# Tuning an antibody Fv against an LRAT domain-containing protein

The starting design was an antibody Fv modelled against an LRAT domain-containing protein from Epulopiscium sp. AS2M-Bin001, with both chains touching the target. All structures and binding outcomes here were computed, not measured.

Target: MEDQIPEIGDHLWVWRLGYTHHGIYIGSGKVIHYLKERVKEDTLENFARGSKIRIRPYEDSPAHYSQHEIICRARSRIGENNYDLFSNNCEHFVRWCRCGAFDPKDLI

Starting design: VH: DVQLVESGGGLVQPGGSLRLSCTVSGITSSKYTITWVRQAPGKGLEYIGYIEFDGYTNYADSVKGRFTISKDTSKNTVYLQMNSLRAEDTAVYYCARSDADSNGGFLWGQGTLVTVSS VL: DIQMTQSPSTLSASVGDRVTITCQSSQNDDGNNLYSWYQQKPGKAPKLLIYWVSTLQSGVPSRFSGSGSGTEFTLTISSLQPDDFATYYCAGEGYGNTYTFGQGTKLEIK

Binder residues are marked VH or VL and numbered sequentially along each chain; unmarked residues are the target's.

VH Thr33, Glu52 and Phe53 gathered around the target's Trp15, while VH Glu52 and VH Asp54 formed salt bridges with Arg54. Both chains met Leu17, whose backbone was hydrogen-bonded by VL Glu93. The first and third VL loops held Arg49.

## 1. VH D54N and S98G

For predicted binding, this pair was detrimental. VH Asp54 had paired with Arg54, whereas the neutral asparagine found no lasting partner. Glycine at VH 98 gave up only a faint touch on Gly18, so the lost charge pair seemed the likelier cause.

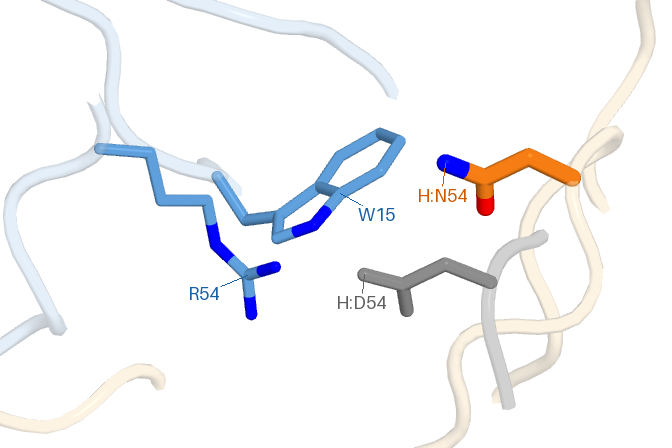
VH D54N near Trp15 and Arg54, with the old side chain gray, the new one orange and target residues blue. The close-ups each come from a single predicted structure, whose polar contacts are dashed; the text goes by what most predictions agree on, which may be fewer bonds.

## 2. VL N28P and E93K

Given these substitutions, predicted binding dropped sharply, and the mutant could not be placed reliably. VL Glu93 had hydrogen-bonded to the Leu17 backbone, and lysine cannot replace a carboxylate as an acceptor. Proline may also have distorted the loop where the VL Asn28 backbone bonded to Arg49.

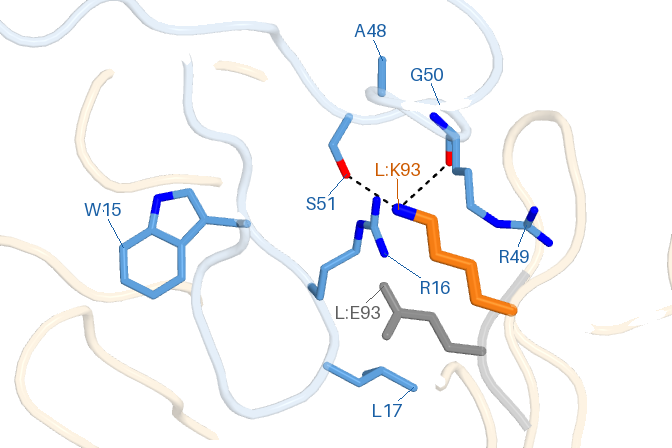
VL E93K beside Arg16, Leu17 and Arg49.

## 3. VH E52Y, F53Y and N103Q

This trio was a predicted upgrade and became the current lead. Tyrosine at VH 52 surrendered the Arg54 salt bridge but lay against both Trp15 and Leu17, plausibly a better match for that nonpolar patch. VH Tyr53 stayed on Trp15, and VH 103 exchanged a glancing contact with Phe86 for one with Tyr19. No substitution was tested alone.

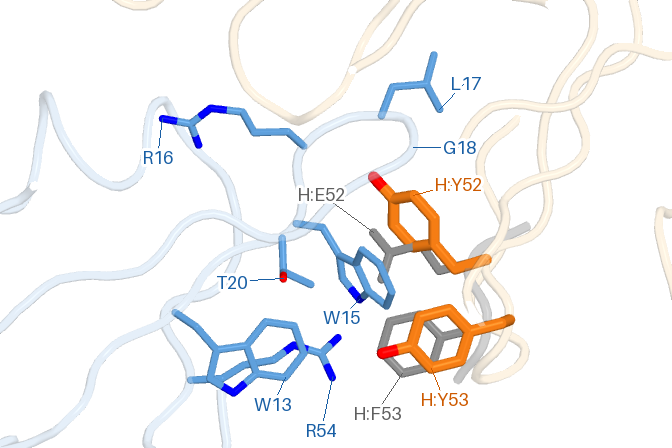
VH E52Y and F53Y around Trp15, Leu17 and Arg54.

## 4. VH Q103D with VL N28L and Y95D

The predicted call on this mutant was greatly reduced binding, with no dependable placement. VL Tyr95 had rested against Arg49, and aspartate, despite its complementary charge, lacks a broad ring to support arginine. The other substitutions altered residues that had met Tyr19 and Arg49, so blame could be shared.

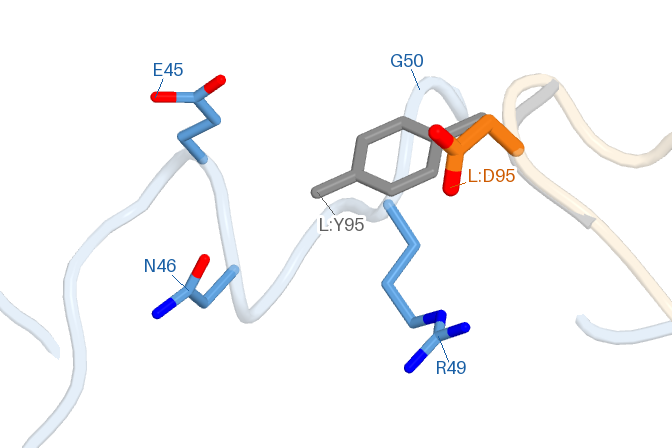
VL Y95D near Asn46 and Arg49.

## 5. VH Y52F with VL N28Q and N97H

With these in place, modelled engagement was far worse than the current lead's. VH Phe52, lacking the hydroxyl, kept Trp15 but lost Leu17, as did VH Phe106 its hold on that leucine. Backbone bonds from VL 28 and VL 29 to Arg49 disappeared, although VL His97 preserved the bonds to Trp15 and Ser51. Loosening around both Leu17 and Arg49 may explain the fall.

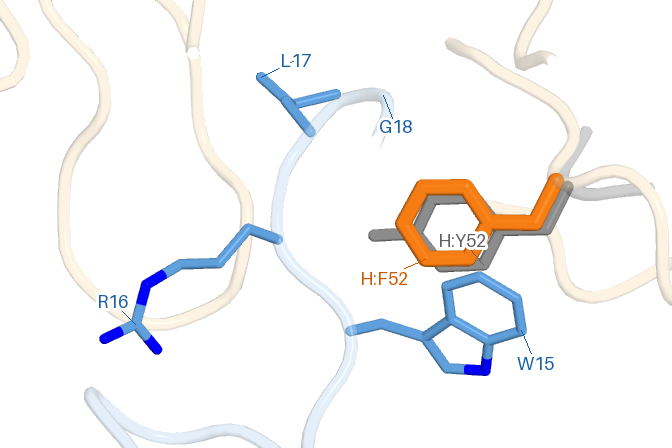
VH Y52F beside Trp15 and Leu17.

## 6. VH T35K and G104K

The expected effect of these two lysines was stronger binding, and the mutant became the current lead. VH Thr35 had scarcely reached Leu17; the longer lysine lay along it and hydrogen-bonded to its backbone. The binder shifted, bringing VH Thr33 onto Gly18 and framework VH Tyr47 onto Leu17, while VH Tyr52 left Leu17 and VH Tyr53 left Trp15. VH Lys104 had no stable partner, making VH Lys35 the likelier, though unproven, contributor.

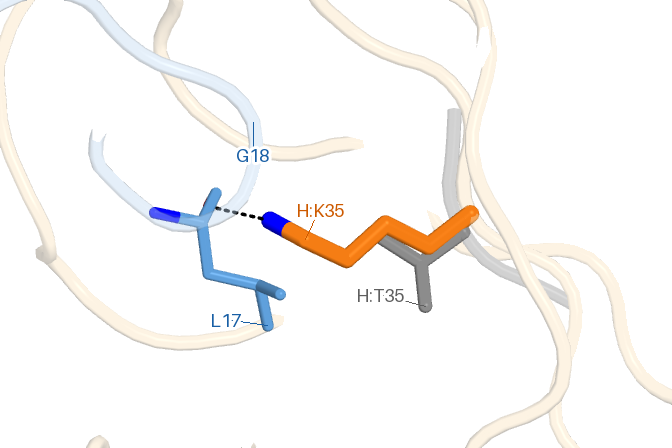
VH T35K at Leu17 and Gly18, with the old binder laid onto the new pose.

## 7. VH S102D and Q103N with VL N97G

As far as predicted binding went, this set was neutral and was not kept. VH Asp102 reached Tyr83 but sat near the like-charged Asp84, and VH Asn103 remained on Tyr19. Glycine at VL 97 lost the Arg16 contact and Ser51 hydrogen bond. Gains and losses may have cancelled.

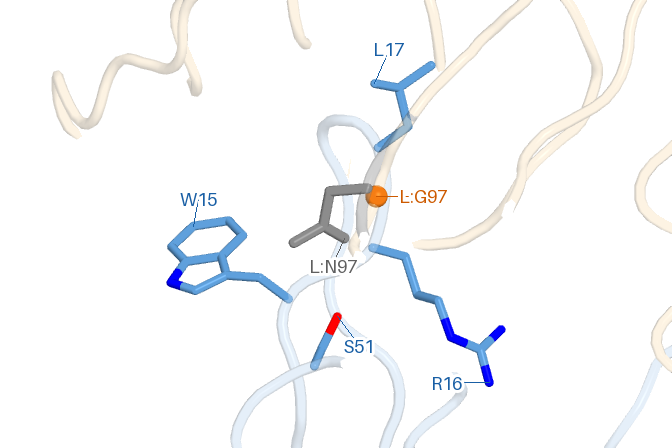
VL N97G near Arg16 and Ser51.

## 8. VH Y52L and Q103V with VL Y99W

Computed binding fell steeply with these substitutions. VH Leu52 kept Trp15 but not Gly18, while VH Val103 and VL Trp99 still met Tyr19 and Leu17, respectively. The binder shifted, and VH Thr33 and VH Lys35 lost their bonds to the target backbone. A restored salt bridge from VH Asp54 to Arg54 apparently could not compensate.

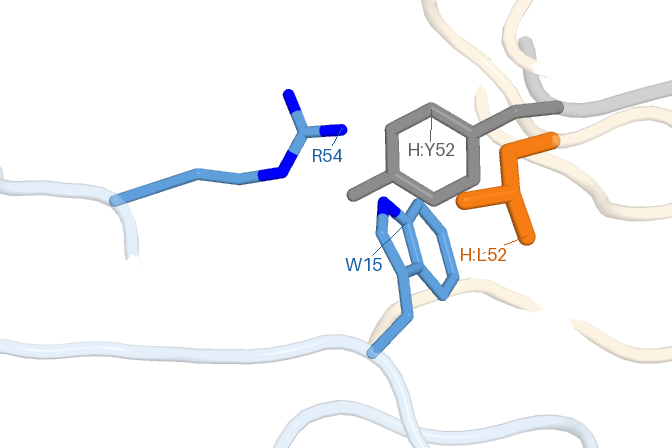
VH Y52L near Trp15 and Arg54, with the old binder laid onto the new pose.

## 9. VL N32W and E93I

This pair amounted to a large predicted downgrade, leaving no trustworthy model of the complex. VL Glu93 had hydrogen-bonded to Tyr19 and the Leu17 backbone, which an isoleucine side chain cannot do. Tryptophan may also have crowded the spot where the small VL Asn32 met Asn46 and Arg49.

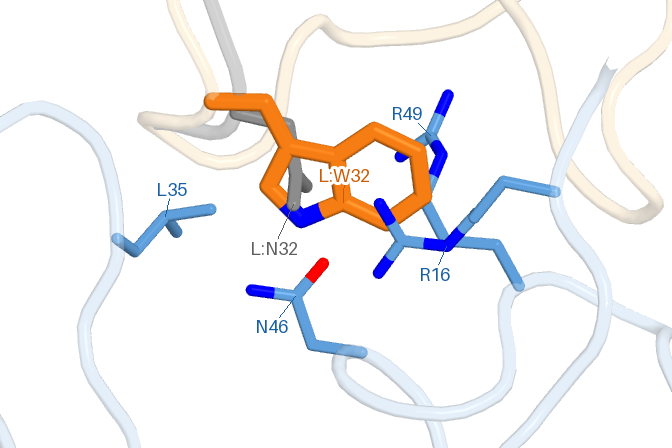
VL N32W near Asn46 and Arg49, with the mutant laid onto the earlier pose.

## 10. VH K35R and Y50R with VL G96N

Here the prediction was much reduced binding, and the binder's position was uncertain. VH Lys35 and VH Tyr50 had both fitted against Leu17, where two bulky, charged arginines would probably be hard to bury. Asparagine may also have disturbed the backbone shape that let VL Gly96 bond to the Arg49 backbone.

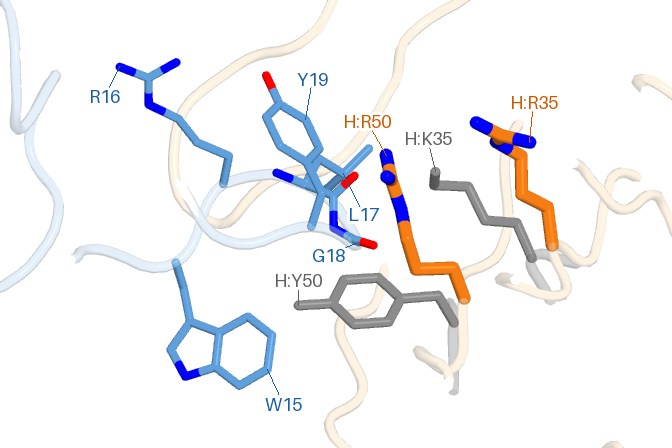
VH Y50R and K35R around Leu17 and Gly18, with the mutant laid onto the earlier pose.

## 11. VH D99G with VL L34R and Y95H

Carrying these changes, the binder was predicted to engage less well than the current lead. VL 34 left Arg49 to hydrogen-bond with Tyr19, VL His95 stayed on Arg49, and VH Gly99 lost only marginal contacts. Neighbouring VL hydrogen bonds to Asn46 and Lys36 vanished, perhaps outweighing the new bonds to Tyr19 and Arg16.

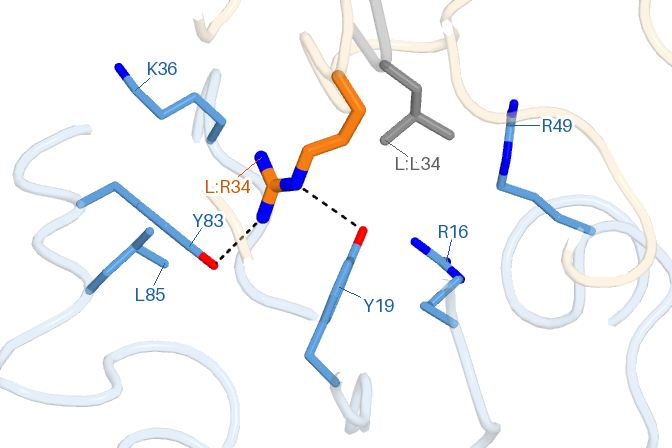
VL L34R among Tyr19, Lys36 and Arg49.

## 12. VH K35T and Y52E with VL N97G

The likely effect, as computed, was much weaker binding. Both VH substitutions restored starting residues: threonine lost the bond to the Leu17 backbone, and glutamate regained Arg54 but left Gly18. The binder sat differently, with VL Gly97 bonding to the Arg49 backbone. Since mutant 7 had tolerated that glycine, the reversions were the stronger suspects.

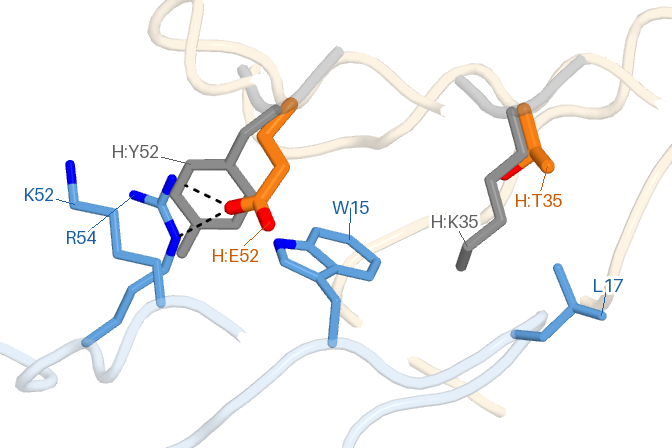
VH Y52E and K35T near Trp15, Leu17 and Arg54, with the old binder laid onto the new pose.

## 13. VH S102Y and Q103N

For modelled binding, this pair was neutral, and the current lead stood. VH Ser102 had only grazed Tyr19, whereas tyrosine reached Tyr83 and hydrogen-bonded to Asn89. VH Asn103 kept Tyr19. VL contacts with Arg49 were reshuffled, but the contacts did not clearly explain the lack of gain.

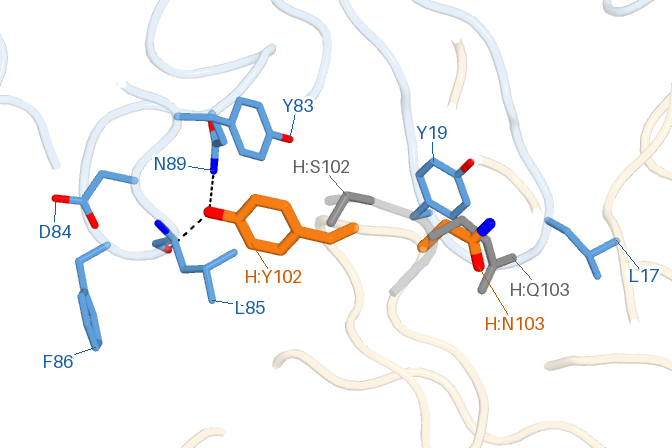
VH S102Y and Q103N near Tyr19, Tyr83 and Asn89.

## 14. VH S102M and Q103M

Predicted binding stayed level with two methionines, and neither was carried forward. VH Met102 only brushed Tyr19, Asn88 and Asn89, while VH Met103 added Leu17 to the existing Tyr19 contact. This stretch of the third VH loop seemed tolerant of varied chemistry.

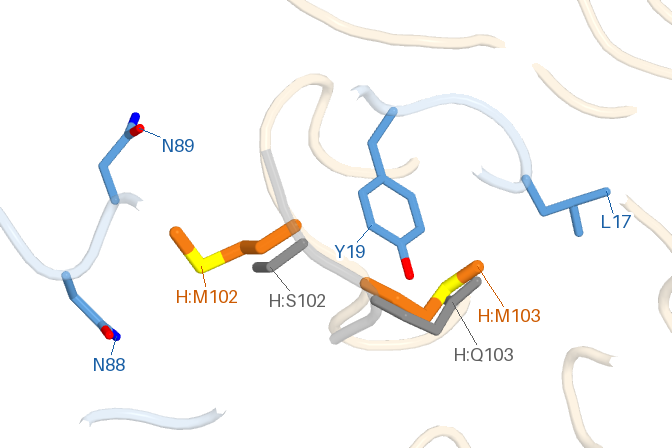
VH Q103M and S102M near Leu17, Tyr19 and Asn89.

## 15. VH Y52E and D101S with VL Y95S

These substitutions were a severe predicted downgrade, and no reliable arrangement emerged. They removed the VH Tyr52 ring from Trp15 and Gly18, the VH Asp101 carboxylate from beside Asn89, and the VL Tyr95 ring from Arg49. Any of these losses could have contributed.

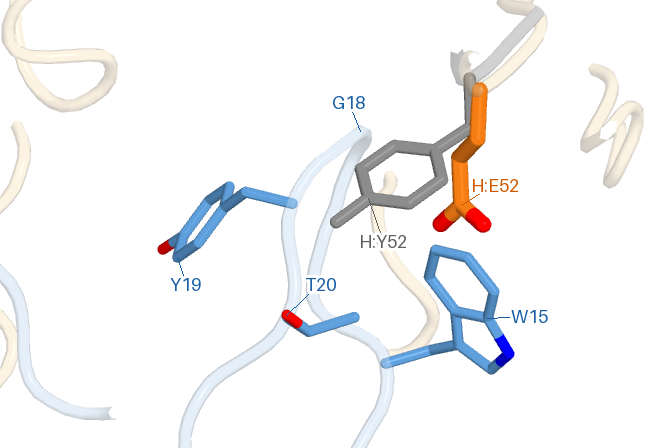
VH Y52E near Trp15 and Gly18, with the mutant laid onto the earlier pose.

## The final design and what the target wants

The best design was mutant 6, carrying VH T35K, E52Y, F53Y, N103Q and G104K with VL unchanged. Its predicted binding was far better than the starting design's, and its interface was modelled with moderate confidence.

Final design: VH: DVQLVESGGGLVQPGGSLRLSCTVSGITSSKYTIKWVRQAPGKGLEYIGYIYYDGYTNYADSVKGRFTISKDTSKNTVYLQMNSLRAEDTAVYYCARSDADSQKGFLWGQGTLVTVSS VL: DIQMTQSPSTLSASVGDRVTITCQSSQNDDGNNLYSWYQQKPGKAPKLLIYWVSTLQSGVPSRFSGSGSGTEFTLTISSLQPDDFATYYCAGEGYGNTYTFGQGTKLEIK

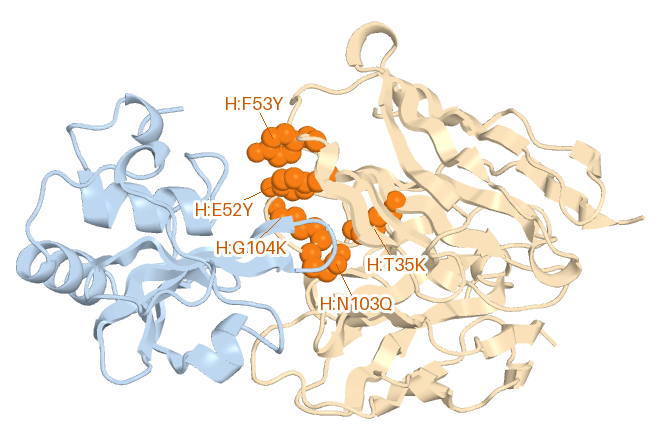
The final complex, with the target pale blue, the binder pale orange and side chains that differ from the start as orange spheres.

The predictions favored enclosing the target's Leu17–Gly18 loop with aromatic rings while hydrogen-bonding to its backbone. Tyrosines at VH 47, VH 50, VH 52 and VL 99 supplied the rings, with VH Tyr52 also covering Trp15. VH Thr33, the long donor VH Lys35 and the acceptor VL Glu93 supplied the bonds. At Arg49, the favored arrangement combined the charge of VL Asp30, the nonpolar surfaces of VL Leu34 and VL Tyr95, and the backbone of VL Gly96.

Mutants that replaced VH Lys35, VH Tyr52, VL Glu93 or VL Tyr95 were all predicted to bind worse, although each carried other substitutions too. VH 102 and VH 103 accepted several side chains without further gain. The predictions argued against crowding Leu17 with arginines, or trading the grip on its loop for a salt bridge to Arg54.